The target was a bacterial DUF2293 domain-containing protein.

Target sequence: MSAQKSPLTFTPGPNPTSVRAADGRVLTIPEGWELLPPGDAGLTRRVKLAGDHWVVQEKQGRRVFSRGVWTSAATIARIRAELEAERSTEQYAKRKESDANRRDRVQAEYVDDFFGAVLSFLAFHPAHAELADRLARAVADHATPVGSGTVARTKRIPVEQRAEAAVIAWMRHQTTAYDSMPIPRVKGKRREVRRQLAQRSQELLARYRREQSTPEACPLKKALAIDDRPGGPSDKP

Starting nanobody, numbered sequentially rather than by an antibody scheme: DVQLQESGGGLVQAGGSLRLSCAASGSTYPVGNGGWWRQAPGKEREFVARILKNRRTQLADSVKGRFTISIDSAENTLALQMNRLKPEDTAVYYCFAYSGQRYWGQGTQVTVSS

This is the structural model for those sequences.
Amino acid sequence: MSAQKSPLTFTPGPNPTSVRAADGRVLTIPEGWELLPPGDAGLTRRVKLAGDHWVVQEKQGRRVFSRGVWTSAATIARIRAELEAERSTEQYAKRKESDANRRDRVQAEYVDDFFGAVLSFLAFHPAHAELADRLARAVADHATPVGSGTVARTKRIPVEQRAEAAVIAWMRHQTTAYDSMPIPRVKGKRREVRRQLAQRSQELLARYRREQSTPEACPLKKALAIDDRPGGPSDKP
Amino acid sequence: DVQLQESGGGLVQAGGSLRLSCAASGSTYPVGNGGWWRQAPGKEREFVARILKNRRTQLADSVKGRFTISIDSAENTLALQMNRLKPEDTAVYYCFAYSGQRYWGQGTQVTVSS
């Protein structure tokens, strides 16, 4: 009777250390056995192959759920240690290579996506293409600083909206006196100042959407002239 | 390190066509931010075309309808198809690509005879 083959599948018994056979008999867990809970298919597979084991399943409604595998605690411990050692060595090597490649790719993709979104938002006339490139690079460098190691992708805000906000913020700090201007400590005042400066920045950007040249004293040209040489067309004499 | 090399320039009669190619060496070029500038003798460099990673393009007004910019992912090249060429298109054409910074090619001569 107890020498049944193949059907080593049970349901939970009336207490934590018992199981119920298909014929309704309640069996007590053998001495030295431990429950391996579900969740690690590789570990579970190896434990099942290593020796005698009892599979526990439970029916909830029409579905059957695994509740784990009872088997020797020594077997579980040995195989867990072996598998952890294998996974540490293999997973470490794969993770190290994969993390480095993934980090580089994620950074490059983010920078390219963001740079393109900035250029699309600017929509400068082609006559101003060099200035557009310099502005887009300056904005992208601010948003993805060298050595940060982190590029946070927002799931809620489209890259186009982030690019617009980044341009307006960059211009506020680089083309106005916002950082040093006195702003009364009145509820809503700082937000109103930012709104006014944003409107001025939009008006300034709009000038570059036409072919016509812009004033020599343009705050945007001044802010970008401080940057290192862009590697574009000839500068000056 | 990204290096860019243009090819496909030459002499062509007005109304003819040329296809410029820009081959990148380096792992980052296929990301699609790149384009073309040109410089005619005695003139400042002039923007011609760009293509962004999202495949949107921008062309100078002087070349709209005649030039097309594309990326060949299989060959990792940036291409400029130039149709209905005019003598005013005569220039040295430089490709550029952006990958963290802007890289320039060495230039290829395009000459359009009347």
């Amino acid at each position: 009777m107890s020498a049944q083959k193949s059907p080593l599948t049970f349901t939970p018994g009336p207490n934590p250390t018992s199981v119920r056979a298909a014929d309704g008999r309640v069996l007590t867990i053998p001495e030295g056995w431990e429950l391996l809970p579900p969740g690690d298919a590789g570990l579970t597979r190896r434990v099942k192959l290593a020796g005698d084991h009892w599979v526990v399943q439970e029916k909830q409604g029409r579905r059957v759920f695994s509740r784990g595998v009872w088997t020797s605690a020594a077997t579980i411990a040995r195989i867990r240690a072996e598998l952890e050692a294998e996974r540490s060595t293999e997973q470490y090597a794969k993770r190290k290579e994969s993390d480095a490649n993934r980090r580089d790719r994620v950074q490059a993709e983010y920078v390219d996506d963001f740079f393109g979104a900035v250029l699309s938002f600017l929509a400068f006339h082609p006559a101003h293409a060099e200035l557009a490139d310099r502005l887009a690079r300056a904005v992208a460098d601010h948003a993805t600083p060298v050595g940060s190691g982190t590029v946070a992708r927002t799931k809620r805000i489209p890259v186009e909206q982030r690019a617009e906000a980044a341009v307006i913020a960059w211009m506020r700090h680089q083309t106005t006196a916002y950082d040093s201007m006195p702003i009364p400590r009145v509820k809503g005042k700082r937000r109103e100042v930012r709104r006014q400066l944003a409107q001025r920045s939009q008006e300034l950007l709009a000038r570059y959407r036409r072919e016509q040249s812009t004033p020599e004293a343009c705050p945007l040209k001044k802010a970008l002239a401080i940057d290192d040489r862009p590697g574009g067309p000839s500068d000056k004499p | 390190d990204v290096q860019l090399q243009e090819s496909g320039g030459g002499l062509v009669q007005a109304g003819g066509s040329l296809r410029l190619s820009c081959a990148a060496s380096g792992s980052t070029y296929p990301v699609g931010n790149g384009g073309w500038w040109r410089q005619a003798p005695g003139k400042e460099r002039e923007f011609v075309a760009r293509i962004l990673k999202n495949r949107r393009t921008q062309l100078a007004d002087s070349v709209k309808g005649r030039f097309t910019i594309s990326i060949d992912s299989a060959e990792n090249t940036l291409a400029l198809q130039m149709n209905r060429l005019k003598p005013e298109d005569t220039a040295v054409y430089y490709c550029f690509a952006y990958s963290g910074q802007r890289y320039w090619g060495q230039g290829t001569q395009v000459t359009v005879s009347s």

Every structure and binding outcome described here was predicted by computer, and none was measured.

## Candidate 1: G100D

The first edit put a negatively charged aspartate in place of Gly100, in the binder's CDR3 loop. The starting design served as the reference, the design to beat. It had no reliable placement on the target, so no contacts could be assigned to the glycine.

The G100D variant's predicted affinity was lower than that of the reference, and the edit was dropped. This candidate had no settled binding position either. Glycine allows backbone shapes that other residues find costly, and the loop may have needed that freedom, but there were no contacts to support the idea.

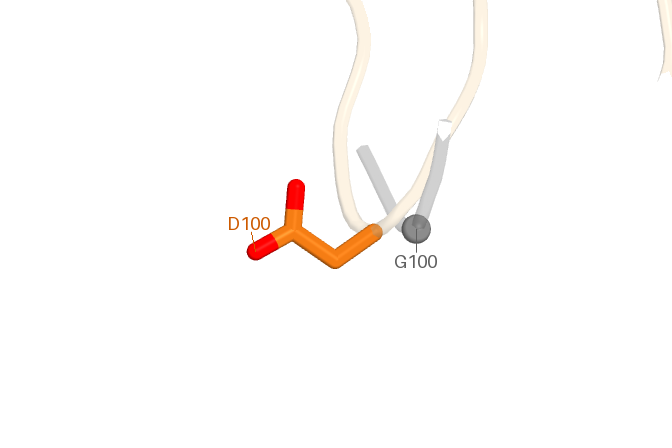
G100D with the old binder laid onto the new pose, the old residue in gray and the new in orange; target residues, blue in close-ups, are too distant to be drawn here. Here and below, any dashes link polar atoms that lie close in one sampled model; the text counts only contacts that most of the models share.

## Candidate 2: G100Q

The same binder glycine, still without known partners, next became glutamine, which is polar but neutral.

With G100Q, the modelled interaction was undermined, and the starting design remained the reference. The binder's placement was again uncertain. Since an acidic and a neutral side chain had both fared worse, the loss of glycine's small size or flexibility seemed a likelier cause than charge alone.

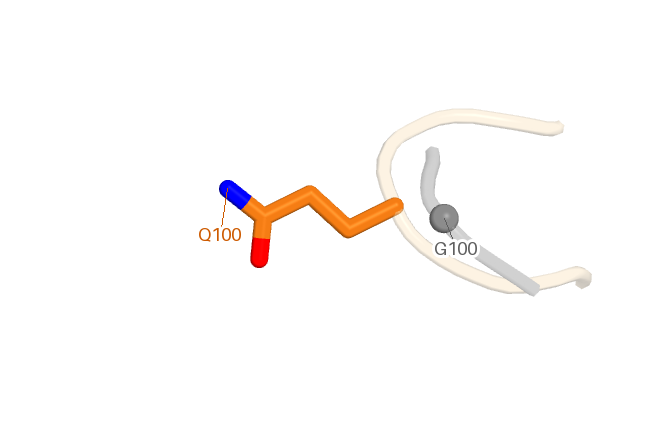
G100Q with the old binder laid onto the new pose and no target residue near enough to draw.

## Candidate 3: Y98I

Two positions earlier in CDR3, the binder's Tyr98 became isoleucine, trading an aromatic ring and its hydroxyl for a branched hydrocarbon. What the tyrosine touched in the reference was unknown.

With Y98I in place, the binder was predicted to bind worse, so the tyrosine stayed. No dependable pose emerged to explain the result. Isoleucine offers neither a broad flat face nor a side-chain hydrogen bond, and either could have been missed.

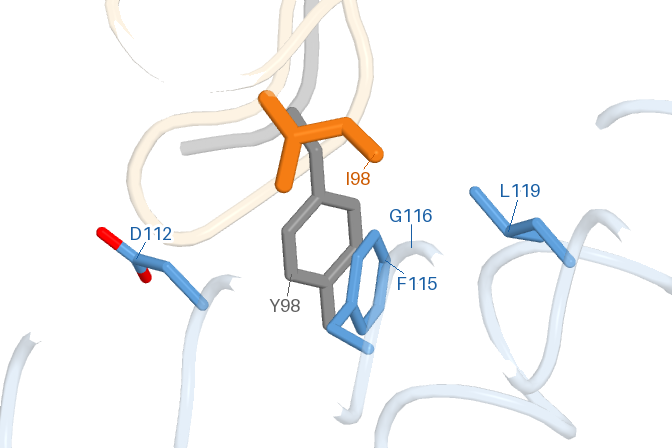
Y98I with the old binder laid onto the new pose, beside target residues Asp112, Phe115, Gly116 and Leu119.

## Candidate 4: R102E

This edit reversed a charge in CDR3, turning the binder's Arg102 into glutamate. The arginine had no identifiable partners in the starting design.

R102E tended to worsen computed binding and was set aside. The variant could not be placed with confidence, so contacts offered no explanation. One tentative reading was that the target preferred a positive charge at this position.

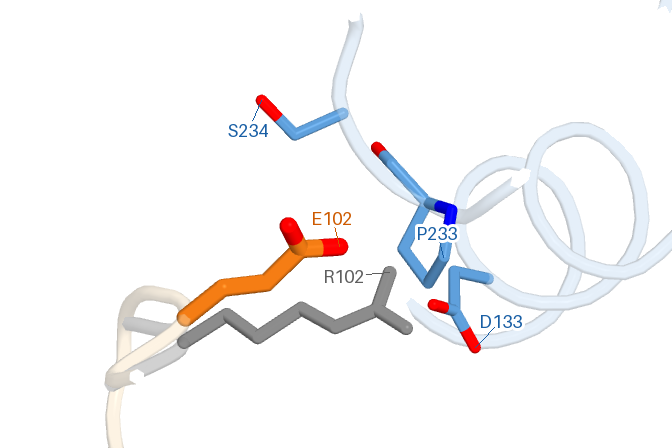
R102E with the old binder laid onto the new pose, beside target residues Asp133, Pro233 and Ser234.

## Candidate 5: S99K

The binder's Ser99, another CDR3 residue with no assignable contacts, was replaced by lysine. A short polar side chain thus became a long, positively charged one.

The predicted outcome was a large improvement, and the S99K design became the reference. The binder now had a well-defined pose, although Lys99 itself only grazed the target's Asp112. It would be tempting to credit the opposite charges, but so faint a contact did not explain so large a gain. The longer side chain may instead have helped CDR3 take a shape that suited the target.

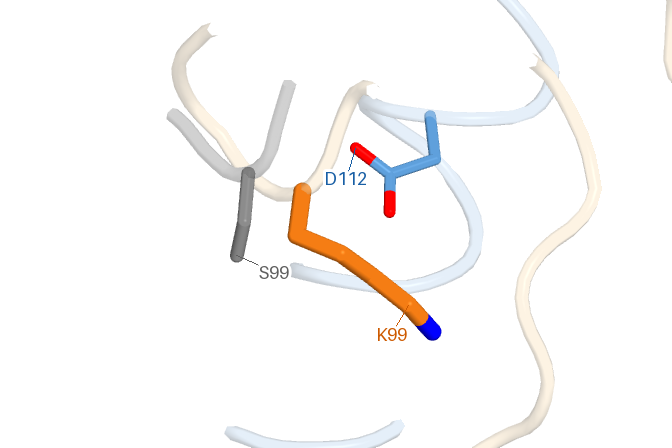
S99K and the target's Asp112.

## Candidate 6: Q58L

In the new reference, the binder's Gln58 in CDR2 formed a hydrogen bond to the backbone of target Phe124 and rested against target Pro126. The edit replaced it with leucine, similar in bulk but nonpolar.

The Q58L variant was predicted to bind far less tightly than the reference, and it was discarded. The binder no longer had a definite position on the target. Leucine might have lain against a proline, but its side chain cannot form hydrogen bonds, so losing the polar link to the target's backbone was a plausible cause.

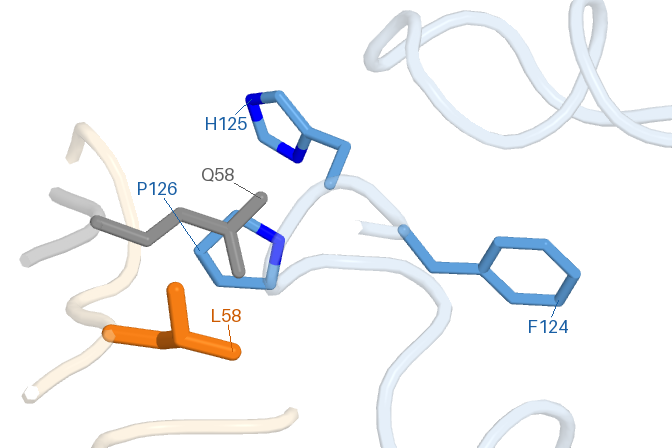
Q58L with target residues Phe124, His125 and Pro126.

## Candidate 7: V31I

The binder's Val31 sat in CDR1 and made no consistent contact with the target. Changing it to isoleucine added a single carbon while keeping the side chain branched and hydrophobic.

The V31I variant's computed affinity was higher than that of the reference, making V31I+S99K the new reference. Ile31 had no lasting target contact either, and elsewhere a hydrogen bond between binder Trp104 and target Asp235 disappeared. The contacts did not account for the gain. Better packing within the nanobody was one possibility.

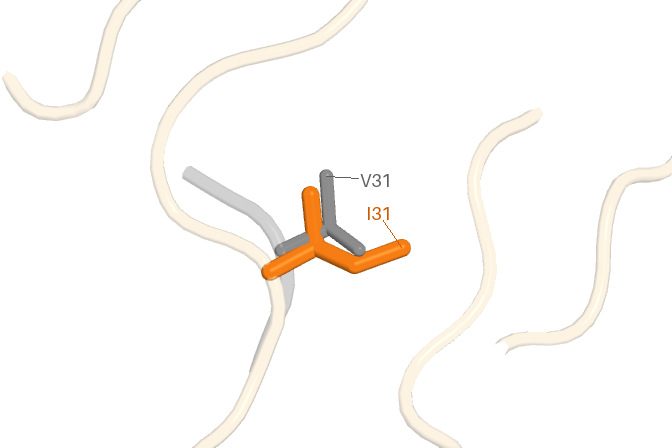
V31I, with no target residue close enough to be drawn.

## Candidate 8: R50S

Arg50, in the binder's CDR2, did two jobs: it lay against the target's Leu119 and formed a salt bridge with the target's Asp133. The edit shortened it to serine.

R50S severely undermined the predicted interaction, and the arginine was retained. Ser50 kept no regular contact with the target, and the binder shifted. Binder Tyr29 and Trp37 gained contacts with target Arg105 and Pro126, respectively. Meanwhile, binder Phe47 left target Ala129, binder Asn54 lost its hydrogen bond to target Ser120, and binder Asp61 moved away from the similarly charged target Glu211.

Arginine combines a long stem that can cover a hydrophobic neighbor with a charged tip that can reach an acid. Serine offers neither, and the rearranged contacts apparently could not compensate.

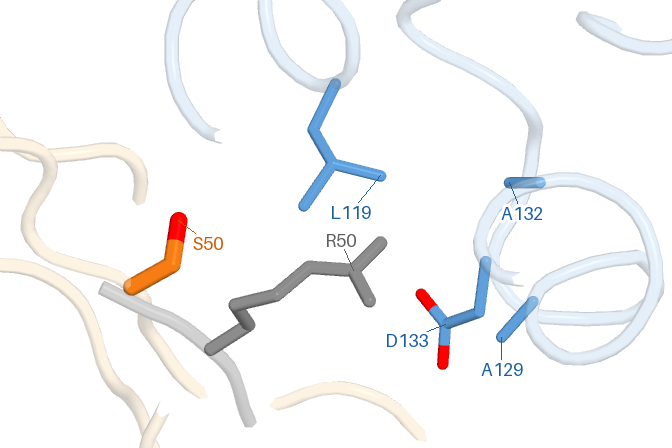
R50S with target residues Leu119, Ala129, Ala132 and Asp133.

## Candidate 9: K53Y

Further along CDR2, the binder's Lys53 leaned on Asp113 in a target helix. It was replaced by tyrosine, which is bulkier, stiffer and uncharged.

With K53Y in place, the binder was expected to bind far worse, and the reference stood. The pose became uncertain, leaving no tyrosine contacts to interpret. A flexible positive side chain probably suited this acidic stretch of the target even without a salt bridge, and the ring may also have been hard to accommodate.

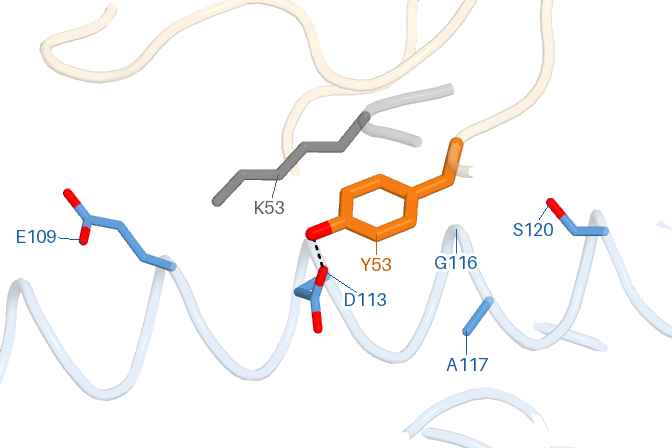
K53Y with target residues Glu109, Asp113, Gly116, Ala117 and Ser120.

## Candidate 10: L52F

The binder's Leu52, also in CDR2, nestled against Gly116, Leu119 and Ser120 on the target helix. The edit to phenylalanine kept the position hydrophobic but made it larger and flatter.

L52F sharply worsened modelled binding and was not carried forward. Phe52 still met target Leu119 and Ser120 but no longer touched Gly116. A glycine leaves a shallow hollow on a helix surface, and leucine's branched tip probably fitted that hollow better than a rigid ring did.

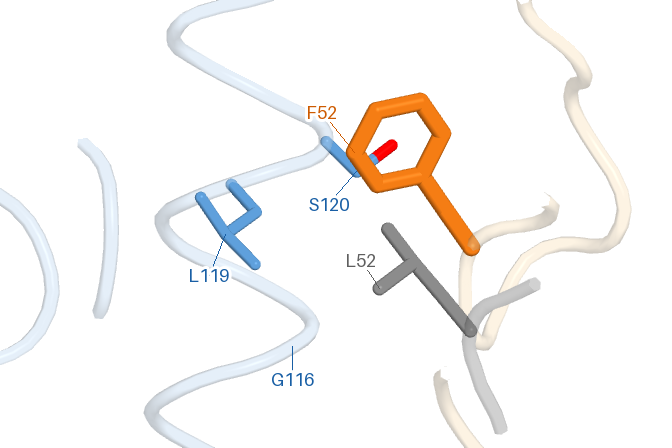
L52F with target residues Gly116, Leu119 and Ser120.

## Candidate 11: R102E

The charge reversal at binder position 102 came up again, this time on the V31I+S99K background. In this reference, Arg102 formed salt bridges with the target's Glu130 and Asp133.

The result was a steep decline in predicted binding, so Arg102 stayed. The variant could no longer be placed reliably. In the reference pose, glutamate would have removed the salt bridges and pointed a negative charge at an acidic patch, likely turning attraction into repulsion. That reading also agreed with the poorer result for the same edit in the starting design.

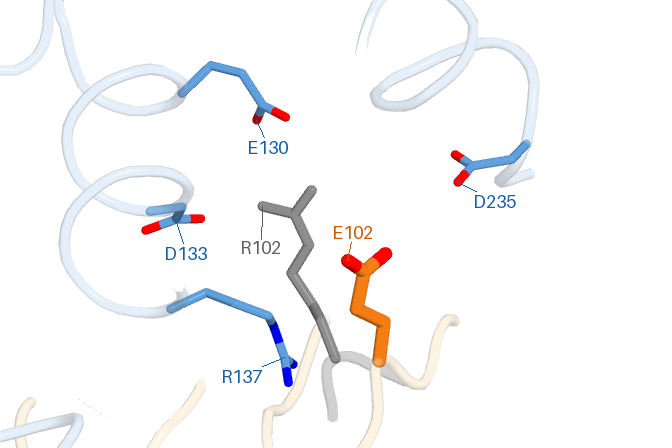
R102E with the variant laid onto the earlier design's pose, beside target residues Glu130, Asp133, Arg137 and Asp235.

## Candidate 12: K99Q

The binder's Lys99, which only brushed the target's Asp112, became glutamine. This removed the charge while keeping a fairly long polar side chain.

The K99Q variant was predicted to bind about as tightly as the reference, which kept its lysine. Gln99 made the same marginal contact with Asp112. In the binder's framework, Arg45 came to rest on target Lys236, while Trp104 settled against target Asp235 and hydrogen-bonded to its backbone.

A positive charge at position 99 therefore seemed unnecessary, at least in this background. Lysine and glutamine are both longer than serine, which may have been what mattered, though the new framework contacts could also have offset a loss.

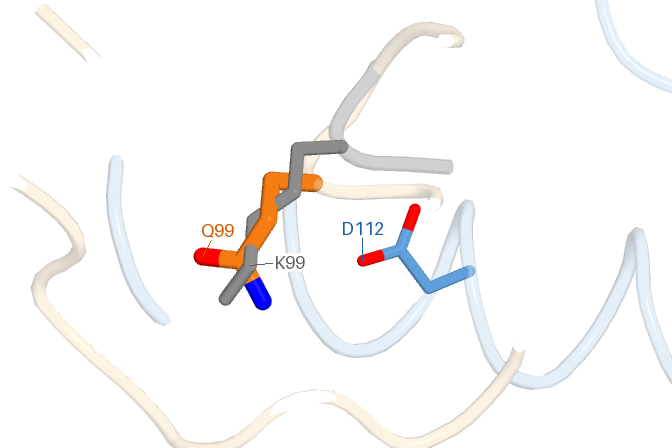
K99Q and the target's Asp112.

## Candidate 13: R56L

Arg56, in the binder's CDR2, made only glancing contact with the target's Ser120. The edit exchanged it for leucine, which is shorter and hydrophobic.

The R56L variant's computed affinity was about the same as that of the reference, and the edit was not adopted. Leu56 sat more fully against Ser120, with no evident benefit. This suggested that neither the arginine's charge nor closer contact with that serine counted for much here.

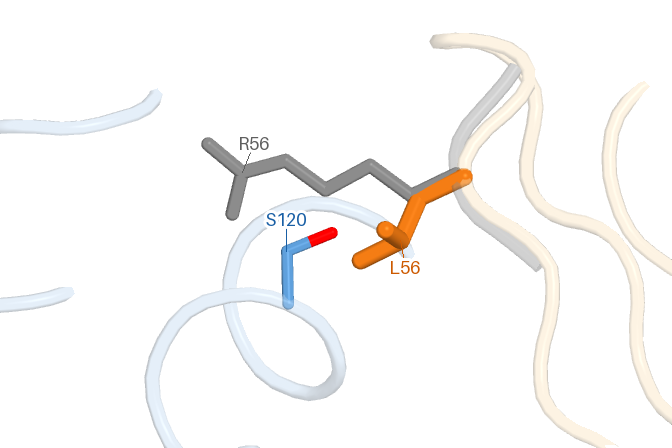
R56L and the target's Ser120.

## Candidate 14: R56P

The same binder arginine, still just skimming target Ser120, was next changed to proline, whose ring closes onto the backbone and restricts its rotation.

With R56P, the predicted interaction was reinforced, and V31I+R56P+S99K became the reference. Pro56 had no persistent target contact, but its neighbors changed roles. Binder Arg55 gained a salt bridge with target Asp113, while binder Lys53 lost its contact with that aspartate and binder Asn54 lost its hydrogen bond to target Ser120. Further away, binder Tyr29 met target Arg105, and binder Trp37 met target Glu130.

Because leucine had removed the same charge without helping, the benefit probably came from proline's effect on the backbone, which may have held CDR2 in a more favorable shape.

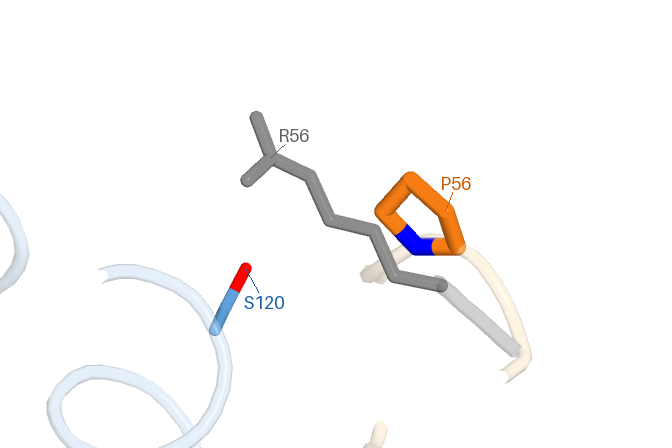
R56P and the target's Ser120.

## Candidate 15: R55D

The binder's Arg55 now formed salt bridges with target Asp113 and Glu160 and lay along target Gly116, Ala117 and Ser120. The edit replaced it with aspartate, which is shorter and opposite in charge.

With R55D in place, the binder was predicted to bind far worse, and the reference was unchanged. Asp55 kept only the contact with Ser120. Binder Lys53 gained a salt bridge with target Asp113, and binder Gln58 returned to target Pro126 and the Phe124 backbone. In CDR3, however, Tyr98 lost its packing against target Asp133, and Arg102 lost its salt bridge with target Glu130. Aspartate likely lacked both the reach to cover the helix and the charge to pair with the acids around it.

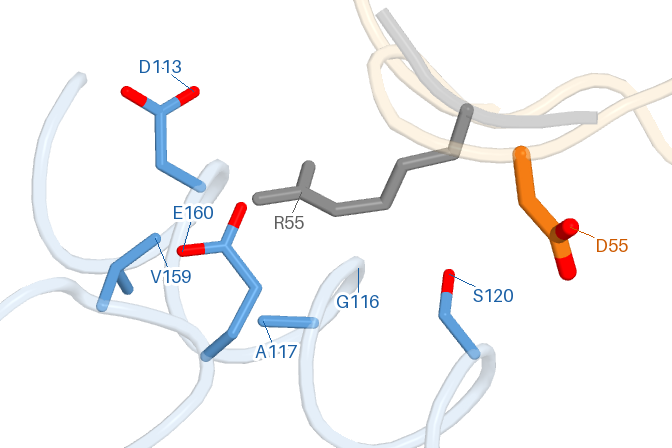
R55D with target residues Asp113, Gly116, Ala117, Ser120, Val159 and Glu160.

## The resulting design

The best design overall was V31I+R56P+S99K. It had a confidently modelled interface and was predicted to bind far better than the starting nanobody.

Final sequence: DVQLQESGGGLVQAGGSLRLSCAASGSTYPIGNGGWWRQAPGKEREFVARILKNRPTQLADSVKGRFTISIDSAENTLALQMNRLKPEDTAVYYCFAYKGQRYWGQGTQVTVSS

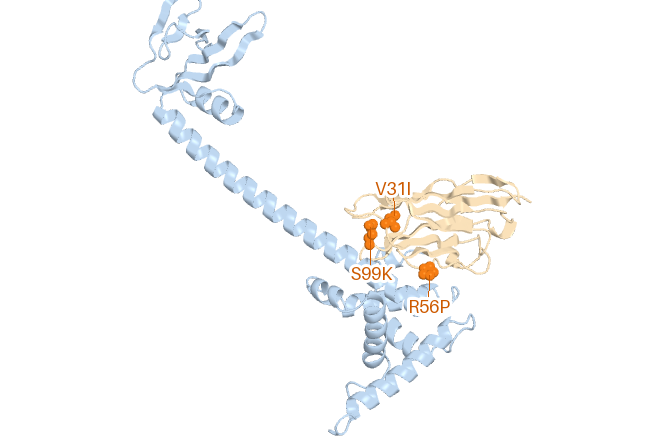
The whole final complex, with the target in pale blue, the binder in pale orange and the side chains that differ from the start as orange spheres.

## What this target wants from a binder

The predictions favored long, positive side chains facing the acidic residues on the target's helices. Binder Arg55 paired with target Asp113 and Glu160, and binder Arg102 with target Glu130 and Asp133. Between those patches, well-fitted packing was favored: binder Arg50, Leu52 and Tyr98 gathered around target Leu119, with the tyrosine also touching target Phe115 and hydrogen-bonding to target Asp133.

Other contacts extended the final interface, mostly from positions that were never edited. Binder Tyr29 lay along target Arg105, Ala108, Glu109 and Asp112, and it joined binder Asn33 and the Gly100 backbone in hydrogen-bonding to that aspartate. From the framework, Trp37, Phe47 and Asp61 met the target between His125 and Glu130, while Arg45, Trp104 and Gly105 held the end of the target chain at Lys236 and Pro237.

The predictions argued against acids at binder positions 55 and 102, serine at 50, aromatic rings at 52 and 53, and leucine at 58, even though Lys53 and Gln58 were not among the final contacts. Replacing Tyr98 or Gly100 was also disfavored, though only tested before the binder had a clear pose.

All the retained edits lay at positions with little or no direct target contact. The predictions thus favored preserving the arginines and the close packing while tuning the loops around them, with isoleucine at 31, proline at 56 and a long polar residue such as lysine or glutamine at 99.